Designing a minibinder against THEM4

The target is the bacterial acyl-coenzyme A thioesterase THEM4: MSEQKAIQDQIPGNHCFGCGPENERGLRIKSYWDGEDKTRCEFLPLPHHNAGPQQYLNGGIIATVIDCHTVCTAIADAYRQAGRDPGTGDKIWYATGKLEVNYRAPAAIDKPVILEATIIERSNRKTLLHCTLYSSGRVCATAEVVAVRVPDNW

The starting binder is: NDDELFSRVKDLAEAIAEKLGDPDIARAVYHSYLSNVAEQDEDETDDELYARILRRNGLAEYL

Co-folded model of the target and the binder:
């Protein structure tokens, strides 16, 4: 069995609602490399993450997990491109510049969702990613995300 | 990865904020930087991006 650490668990000081391991009241998603330019996250919703119809996952939660998974992927990628393990040395951080989500089908509240992110382009300032969110093998959302590197002198 | 563009934006925003006694001007410019960088494509130069950031923050007079 793989003992691969989640990307989020390697970077200290993250209190994000979506992905911060140190936010006890957050979603605490975990992301893993799943190919050269691909990452995967499995998220199991809790009953209070519901949409108006209680059997479905809230669209805002879907957006949150997509956002955090893709931005964490960009951060991990930047560490890797620098030849560094995540969280080592000078901090590398990214923030969301653009999040575009297209909702294709509802996701059941009582099933896990699987996110697959792919790095499409990377540059000195930003990373373009696509993400697909699946529930029970069905595409429920697709997204385009631009993660922007936070400048060192911010 | 040289942040020359951000340094230009930061220096001007801070100078304007000081001149007007309004630190919120600099903060607004900083926050808009990330979204404006996200929108840049291969056809937009850094000078054009700088101008766009200033215009979107109501600072076109400083171009």
């Amino acid at each position: 069995m793989s003992e691969q650490k989640a990307i989020q668990d390697q970077i200290p000081g993250n209190h994000c609602f979506g992905c911060g391991p140190e936010n006890e009241r957050g979603l605490r998603i975990k992301s893993y490399w799943d190919g050269e330019d691909k990452t995967r996250c499995e998220f199991l919703p809790l009953p209070h993450h519901n949409a108006g119809p209680q059997q479905y996952l809230n669209g805002g939660i879907i957006a949150t997990v997509i956002d955090c998974h893709t931005v964490c992927t960009a951060i991990a990628d930047a560490y890797r491109q620098a030849g560094r393990d995540p969280g080592t040395g000078d901090k590398i951080w990214y923030a969301t510049g653009k999040l575009e989500v297209n909702y294709r089908a509802p996701a059941a509240i009582d099933k896990p969702v699987i996110l697959e992110a792919t790095i499409i382009e990377r540059s000195n300032r930003k990373t373009l990613l696509h993400c697909t969110l699946y529930s029970s093998g069905r595409v429920c959302a697709t997204a385009e995300v631009v993660a922007v590197r936070v400048p060192d002198n911010w | 990865n040289d942040d020359e563009l951000f340094s230009r934006v930061k220096d001007l925003a801070e100078a304007i904020a000081e001149k007007l006694g309004d630190p919120d001007i600099a903060r607004a410019v900083y926050h808009s930087y990330l979204s404006n960088v996200a929108e840049q494509d291969e056809d937009e130069t850094d000078d054009e991006l700088y101008a766009r950031i200033l215009r979107r923050n109501g600072l076109a007079e400083y171009l």

All structures and binding outcomes here come from prediction, and none has been measured.

1. Q: What does p.Leu49Ala, in the binder's third helix, do to the starting design? A: Predicted affinity is essentially unchanged. Leu49 only grazes target Arg125, and alanine makes no lasting contact, so there seems to be little to lose. Binder Lys10 gains a hydrogen bond to the backbone of target Asn153. The starting design remains the template, meaning the best design so far, on which the next step builds.

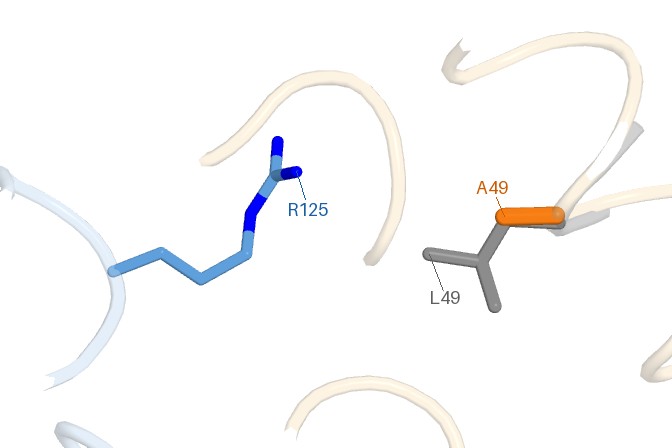
Binder p.Leu49Ala near target Arg125, with the old side chain gray, the new one orange and target residues blue. The close-ups each come from a single predicted structure, whose polar contacts are dashed; the discussion ignores those that don't recur across predictions.

2. Q: How does p.Ala38Leu, in the second helix, fare? A: It is computed to be unfavorable. Ala38 sits against target strand residues Gly97 and Val146, and its backbone hydrogen-bonds to target Lys126. With leucine, the binder cannot be placed reliably. A helix lying this close to the strands probably has no room for a larger side chain.

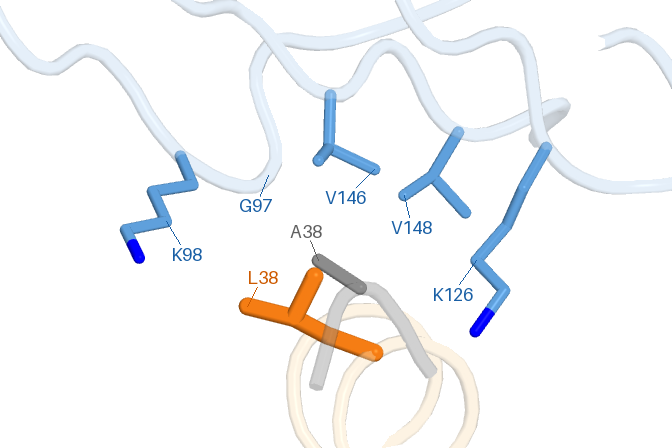
Binder p.Ala38Leu with target Gly97, Lys98, Lys126, Val146 and Val148.

3. Q: What follows from pairing p.Leu5Ala in the first helix with p.Glu39Asp in the second? A: The pair comes out behind in the prediction. In the template, Leu5 rests against target Arg125, while Glu39 just brushes target Lys126. The variant's binding position is uncertain. Removing the leucine's packing surface is a plausible cause, but the two mutations cannot be judged separately.

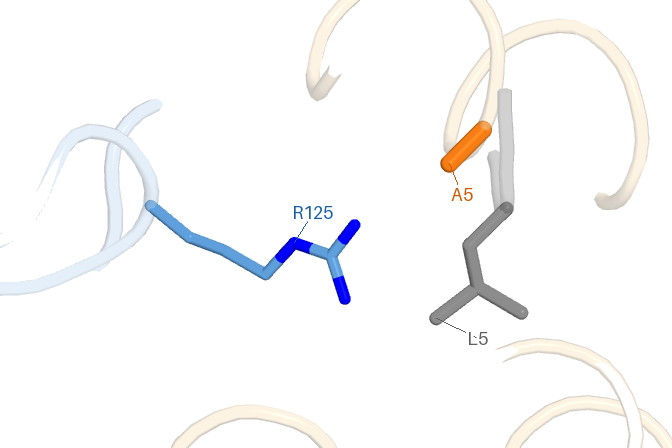
Binder p.Leu5Ala with target Arg125.

4. Q: What happens with p.Leu12Lys in the first helix and p.Tyr30Ile in the second? A: The result is a predicted gain. Position 12 has no steady target contact before or after, and Ile30 lies against target Trp154 as Tyr30 did. Nearby packing shifts toward the target's strands: binder Tyr33 now meets Val148, Leu34 meets Ala95, and Val37 packs against Lys126. Meanwhile, binder Tyr33 leaves Pro151 and Trp154, and Phe6 leaves Asn153. The smaller isoleucine may let the helix settle differently, though neither mutation can take the credit alone. Both enter the template.

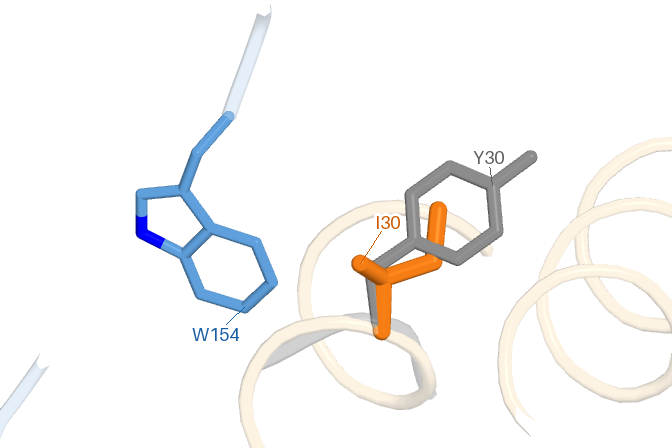
Binder p.Tyr30Ile with target Trp154.

5. Q: What is the effect of p.Ala38Glu? A: The design ranks far lower in the prediction, and no dependable binding arrangement emerges. Glutamate brings both bulk and charge to where alanine fits against target Gly97 and Val146. Crowding would explain this result and the leucine one, and burying a charge may add to the cost.

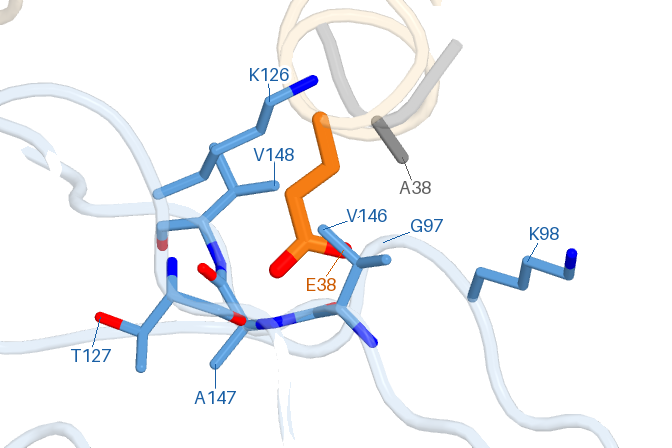
Binder p.Ala38Glu, laid onto the template's pose, with target residues including Gly97, Lys126, Val146 and Val148.

6. Q: How do p.Leu34Ser and p.Ala38Tyr, a helical turn apart, fare together? A: They bring a large predicted loss. Template Leu34 covers a nonpolar patch formed by target Ala95, Val148 and Trp154, with Ala38 close against Gly97 and Val146. The variant cannot be docked with confidence. Serine probably covers the patch poorly and tyrosine probably crowds the strands, but their shares of the loss are unknown.

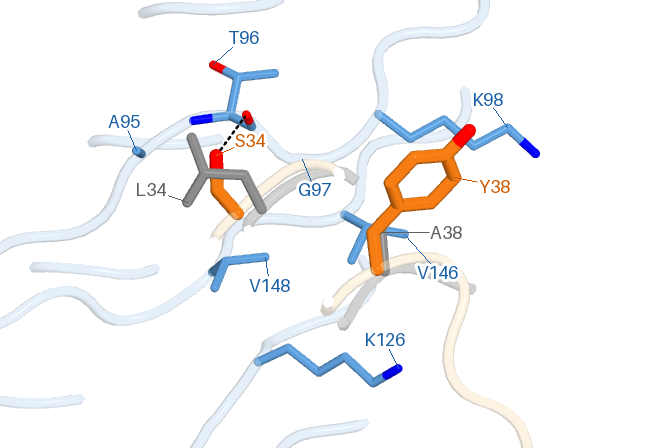
Binder p.Leu34Ser and p.Ala38Tyr with target residues including Ala95, Gly97, Val146 and Val148.

7. Q: What does p.Gln40Leu do in the loop after the second helix? A: Predicted affinity is lower. Gln40 hydrogen-bonds to target Arg125 and, through its backbone, to target Lys126, whereas Leu40 keeps no stable contact. Binder Tyr33 also stops packing on Val148, and Val37 on Lys126. Binder Phe6, Ser7 and Lys10 gain contacts with target Asn153, but these apparently do not make up for losing the polar anchor.

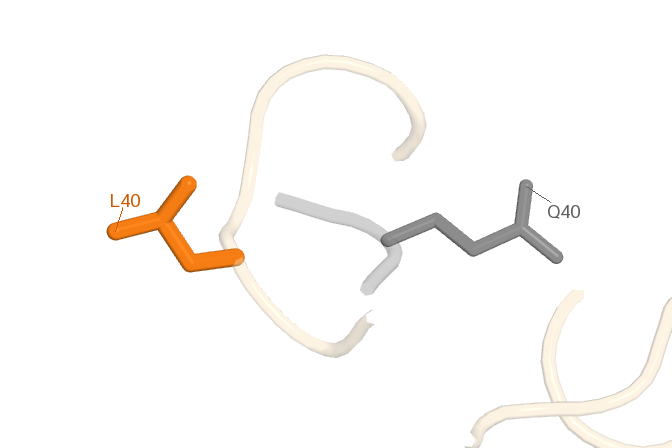
Binder p.Gln40Leu, with the old binder laid onto the new pose and no target residue close enough to draw.

8. Q: Where does p.Tyr33Asp, in the second helix, leave the design? A: It comes out far behind in the prediction. Tyr33 lies against target Val148, and with aspartate the modelled complex becomes unreliable. A short, charged side chain is probably a poor substitute for a broad ring on this nonpolar surface.

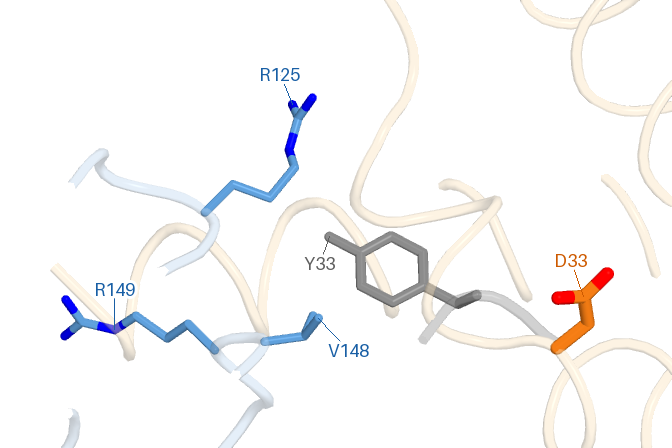
Binder p.Tyr33Asp, laid onto the template's pose, with target Arg125, Val148 and Arg149.

9. Q: What comes of p.Leu34Ile? A: The prediction is about level, so the template stays. Isoleucine keeps target Val148 and Trp154 but misses Ala95. Binder Tyr33 trades Val148 for Pro151, Val37 stops packing on Lys126, and Phe6 and Lys10 pick up target Asn153. The patch appears to accept another nonpolar shape.

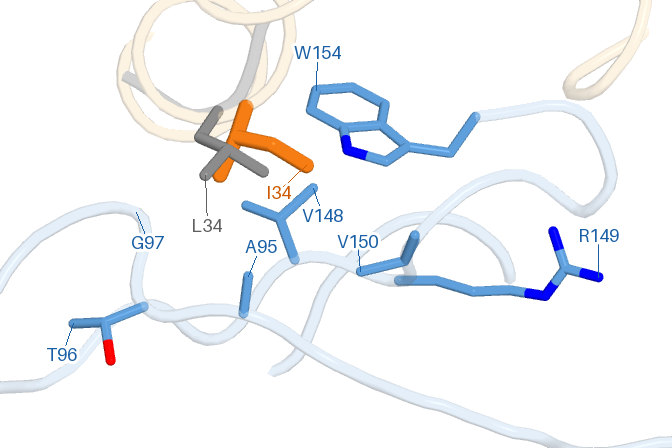
Binder p.Leu34Ile with target residues including Ala95, Val148 and Trp154.

10. Q: What does p.Asp3Val do near the binder's N-terminus? A: It makes little difference to predicted affinity and is not kept. Asp3 forms a salt bridge with target Arg125, while Val3 packs against target Arg149, Val150 and Pro151. Binder Asp2 gains a salt bridge with Arg149, and Ile30 loses touch with Trp154. This end of the chain seems able to swap one set of contacts for another of similar value.

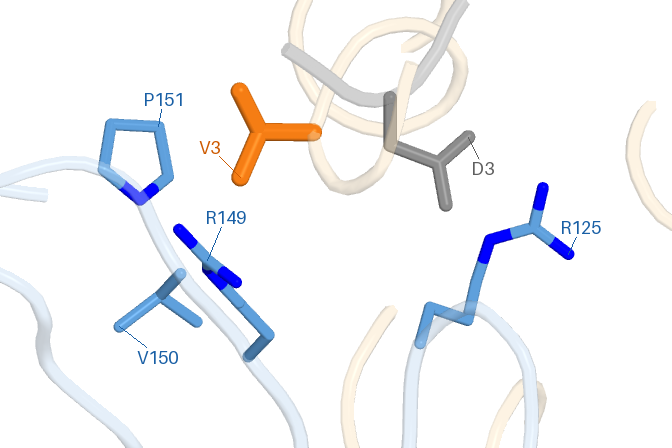
Binder p.Asp3Val with target Arg125, Arg149, Val150 and Pro151.

11. Q: How does p.Leu34Pro fare? A: It ranks about the same in the prediction, leaving the template in place. Proline touches target Ala95, Val148 and Trp154, just as leucine does, although binder Val37 no longer packs on Lys126. Its nonpolar ring may suffice to cover the patch. Proline usually strains a helix, so this tolerance deserves caution.

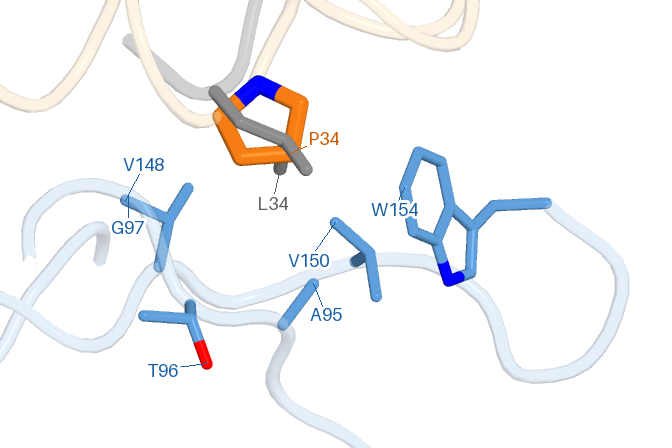
Binder p.Leu34Pro with target residues including Ala95, Val148 and Trp154.

12. Q: What is the effect of p.Leu5Gln? A: This mutation is computed to be unfavorable. Glutamine still rests against target Arg125, but binder Asp3 loses its salt bridge there, while Asp2 gains contacts with target Asn124 and Arg125. Leucine may suit the hydrocarbon stem of the arginine better than a polar amide does.

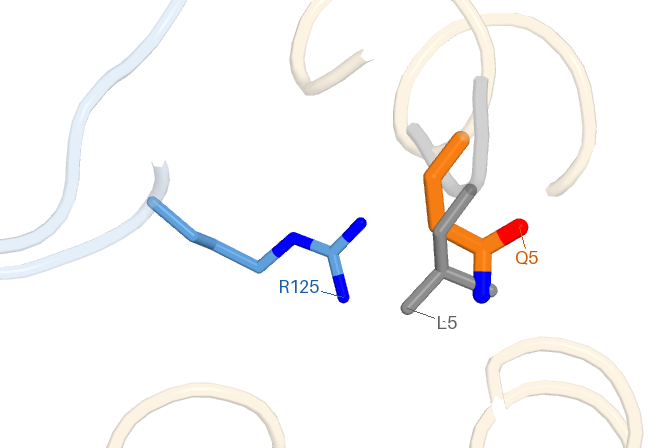
Binder p.Leu5Gln with target Arg125.

13. Q: What follows from p.Ile25Leu, in the second helix? A: The design ranks higher in the prediction. Neither side chain has a steady contact with the target. Elsewhere, binder Phe6 gains packing on target Asn153, Lys10 hydrogen-bonds to that residue's backbone, and Tyr33 reaches Pro151. The effect is presumably indirect, perhaps through leucine's greater preference for helices or its fit within the binder. Similar contacts appear in step 9 without a benefit, so they are not a full explanation. Leu25 joins the template.

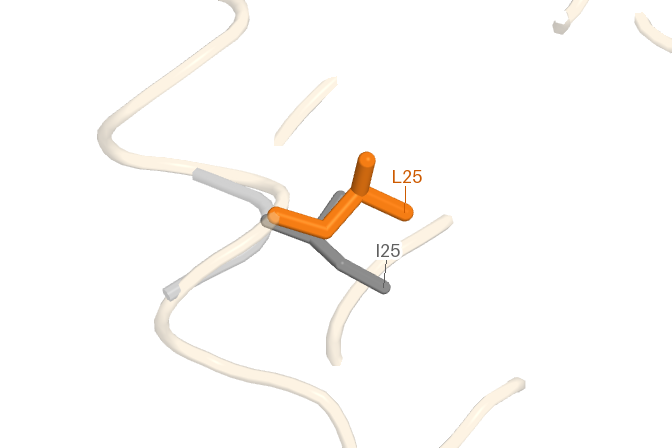
Binder p.Ile25Leu, with no target residue close enough to draw.

14. Q: What does p.Phe6Tyr do in the first helix? A: The predicted outcome is a near tie, and Phe6 stays. Phenylalanine lies against target loop residues Pro151, Asn153 and Trp154, and tyrosine keeps Pro151 and Trp154. Binder Lys10 loses its hydrogen bond to Asn153, and Tyr33 comes away from Pro151 and Trp154. Keeping a six-membered aromatic ring seems to be enough.

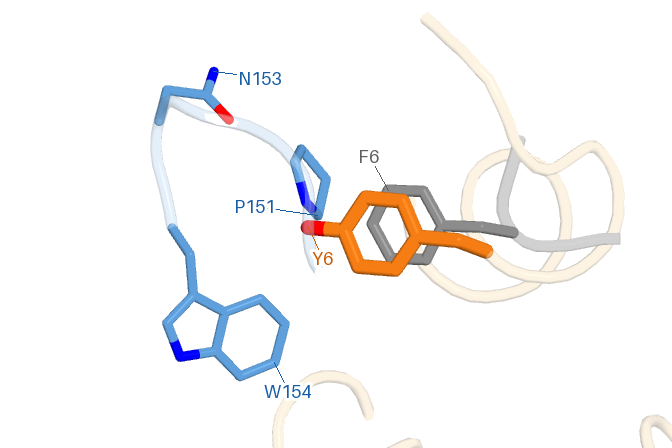
Binder p.Phe6Tyr with target Pro151, Asn153 and Trp154.

15. Q: How does p.Phe6His compare with the template? A: It gives a predicted loss. Histidine keeps target Pro151 and Trp154 but not Asn153, and binder Lys10 and Tyr33 give up the same contacts as in step 14. The contacts therefore do not distinguish histidine from tyrosine. Its smaller, more polar ring probably packs less well against proline and tryptophan.

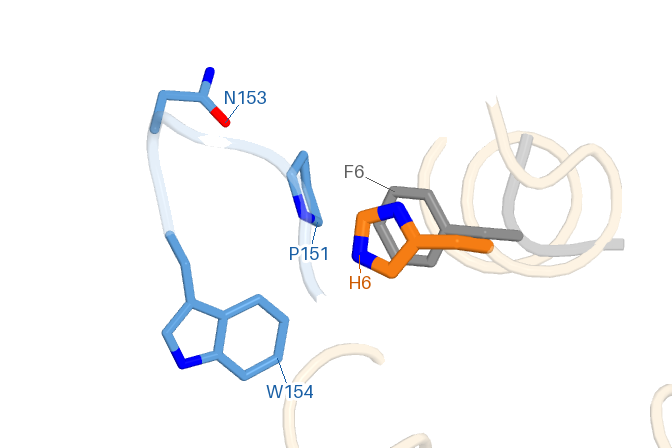
Binder p.Phe6His with target Pro151, Asn153 and Trp154.

16. Q: What happens when p.Leu5Phe is combined with p.Lys10Thr, both in the first helix? A: Predicted affinity is lower. Phe5 still packs on target Arg125, but the short Thr10 loses lysine's hydrogen bond to the backbone of target Asn153. Binder Phe6 also leaves Asn153, and Tyr33 leaves Pro151 and Trp154, while Asp2 gains a salt bridge and other contacts with Arg125. A looser hold on the target's terminal loop may be responsible, and either mutation could contribute.

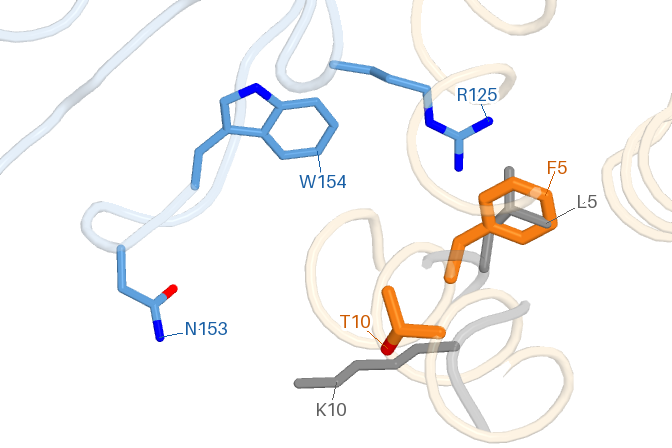
Binder p.Leu5Phe and p.Lys10Thr with target Arg125, Asn153 and Trp154.

17. Q: What comes of p.Tyr33Trp? A: It comes out ahead in the prediction. Tyr33 contacts target Val148, Pro151 and Trp154. Tryptophan gives up Val148, keeps the other two and reaches target Arg125. Its larger ring system appears to bridge the arginine and the terminal loop, consistent with the poor showing of aspartate here. Trp33 is carried into the template.

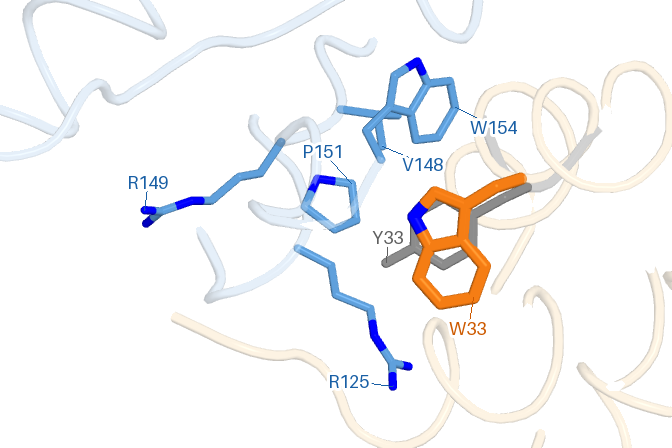
Binder p.Tyr33Trp with target Arg125, Val148, Arg149, Pro151 and Trp154.

18. Q: How do p.Lys10Asn and p.Glu39Asn fare together? A: The pair is computed to be unfavorable. Glu39 scarcely reaches target Lys126, whereas Asn39 hydrogen-bonds to target Lys98. Asn10, however, loses lysine's bond to the Asn153 backbone. Binder Phe6 and Ser7 also let go of Asn153, and Arg27 loses its hydrogen bond to the backbone of target Trp154. These losses may outweigh the new bond, though the mutations' separate effects are unknown.

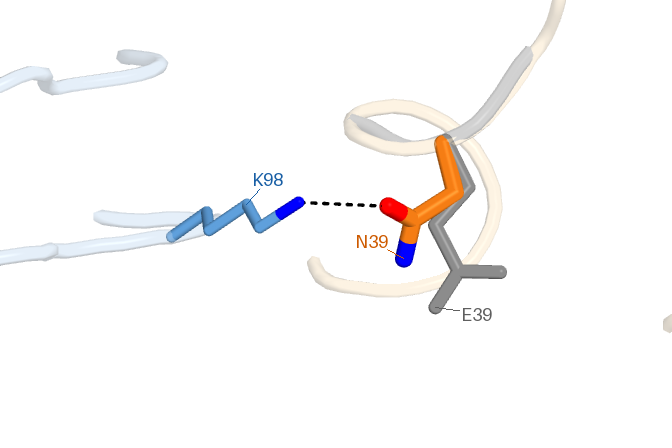
Binder p.Glu39Asn with target Lys98.

The best design overall is the template from step 17, carrying p.Leu12Lys, p.Ile25Leu, p.Tyr30Ile and p.Tyr33Trp. It ranks far higher than the start in the prediction, and its interface is modelled with confidence.

Its sequence is: NDDELFSRVKDKAEAIAEKLGDPDLARAVIHSWLSNVAEQDEDETDDELYARILRRNGLAEYL

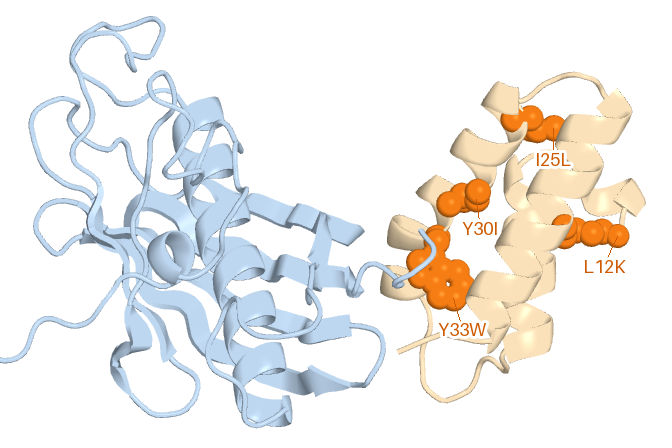
The final complex, with the target pale blue, the binder pale orange and side chains that differ from the start as orange spheres.

The predictions favor a binder whose second helix lies close against the target's strands. That calls for a small alanine at binder position 38, facing Gly97 and Val146, and a nonpolar residue at 34, facing Val148 and Trp154, with Val37 packed alongside. At the target's terminal loop, they favor tryptophan at binder position 33 and phenylalanine or tyrosine at 6. Binder Ile30 and Lys10 also touch this loop, but their value is less certain because they change only in paired mutations. Around target Arg125, the preferred arrangement has binder Leu5 for packing and Gln40 for hydrogen bonding, with Asp3 (which is replaceable) and Asp46 forming salt bridges. Away from the interface, leucine is favored over isoleucine at 25. The predictions argue against bulk or charge at 38, a short acidic residue at 33, histidine at 6, glutamine at 5 and a nonpolar replacement for Gln40.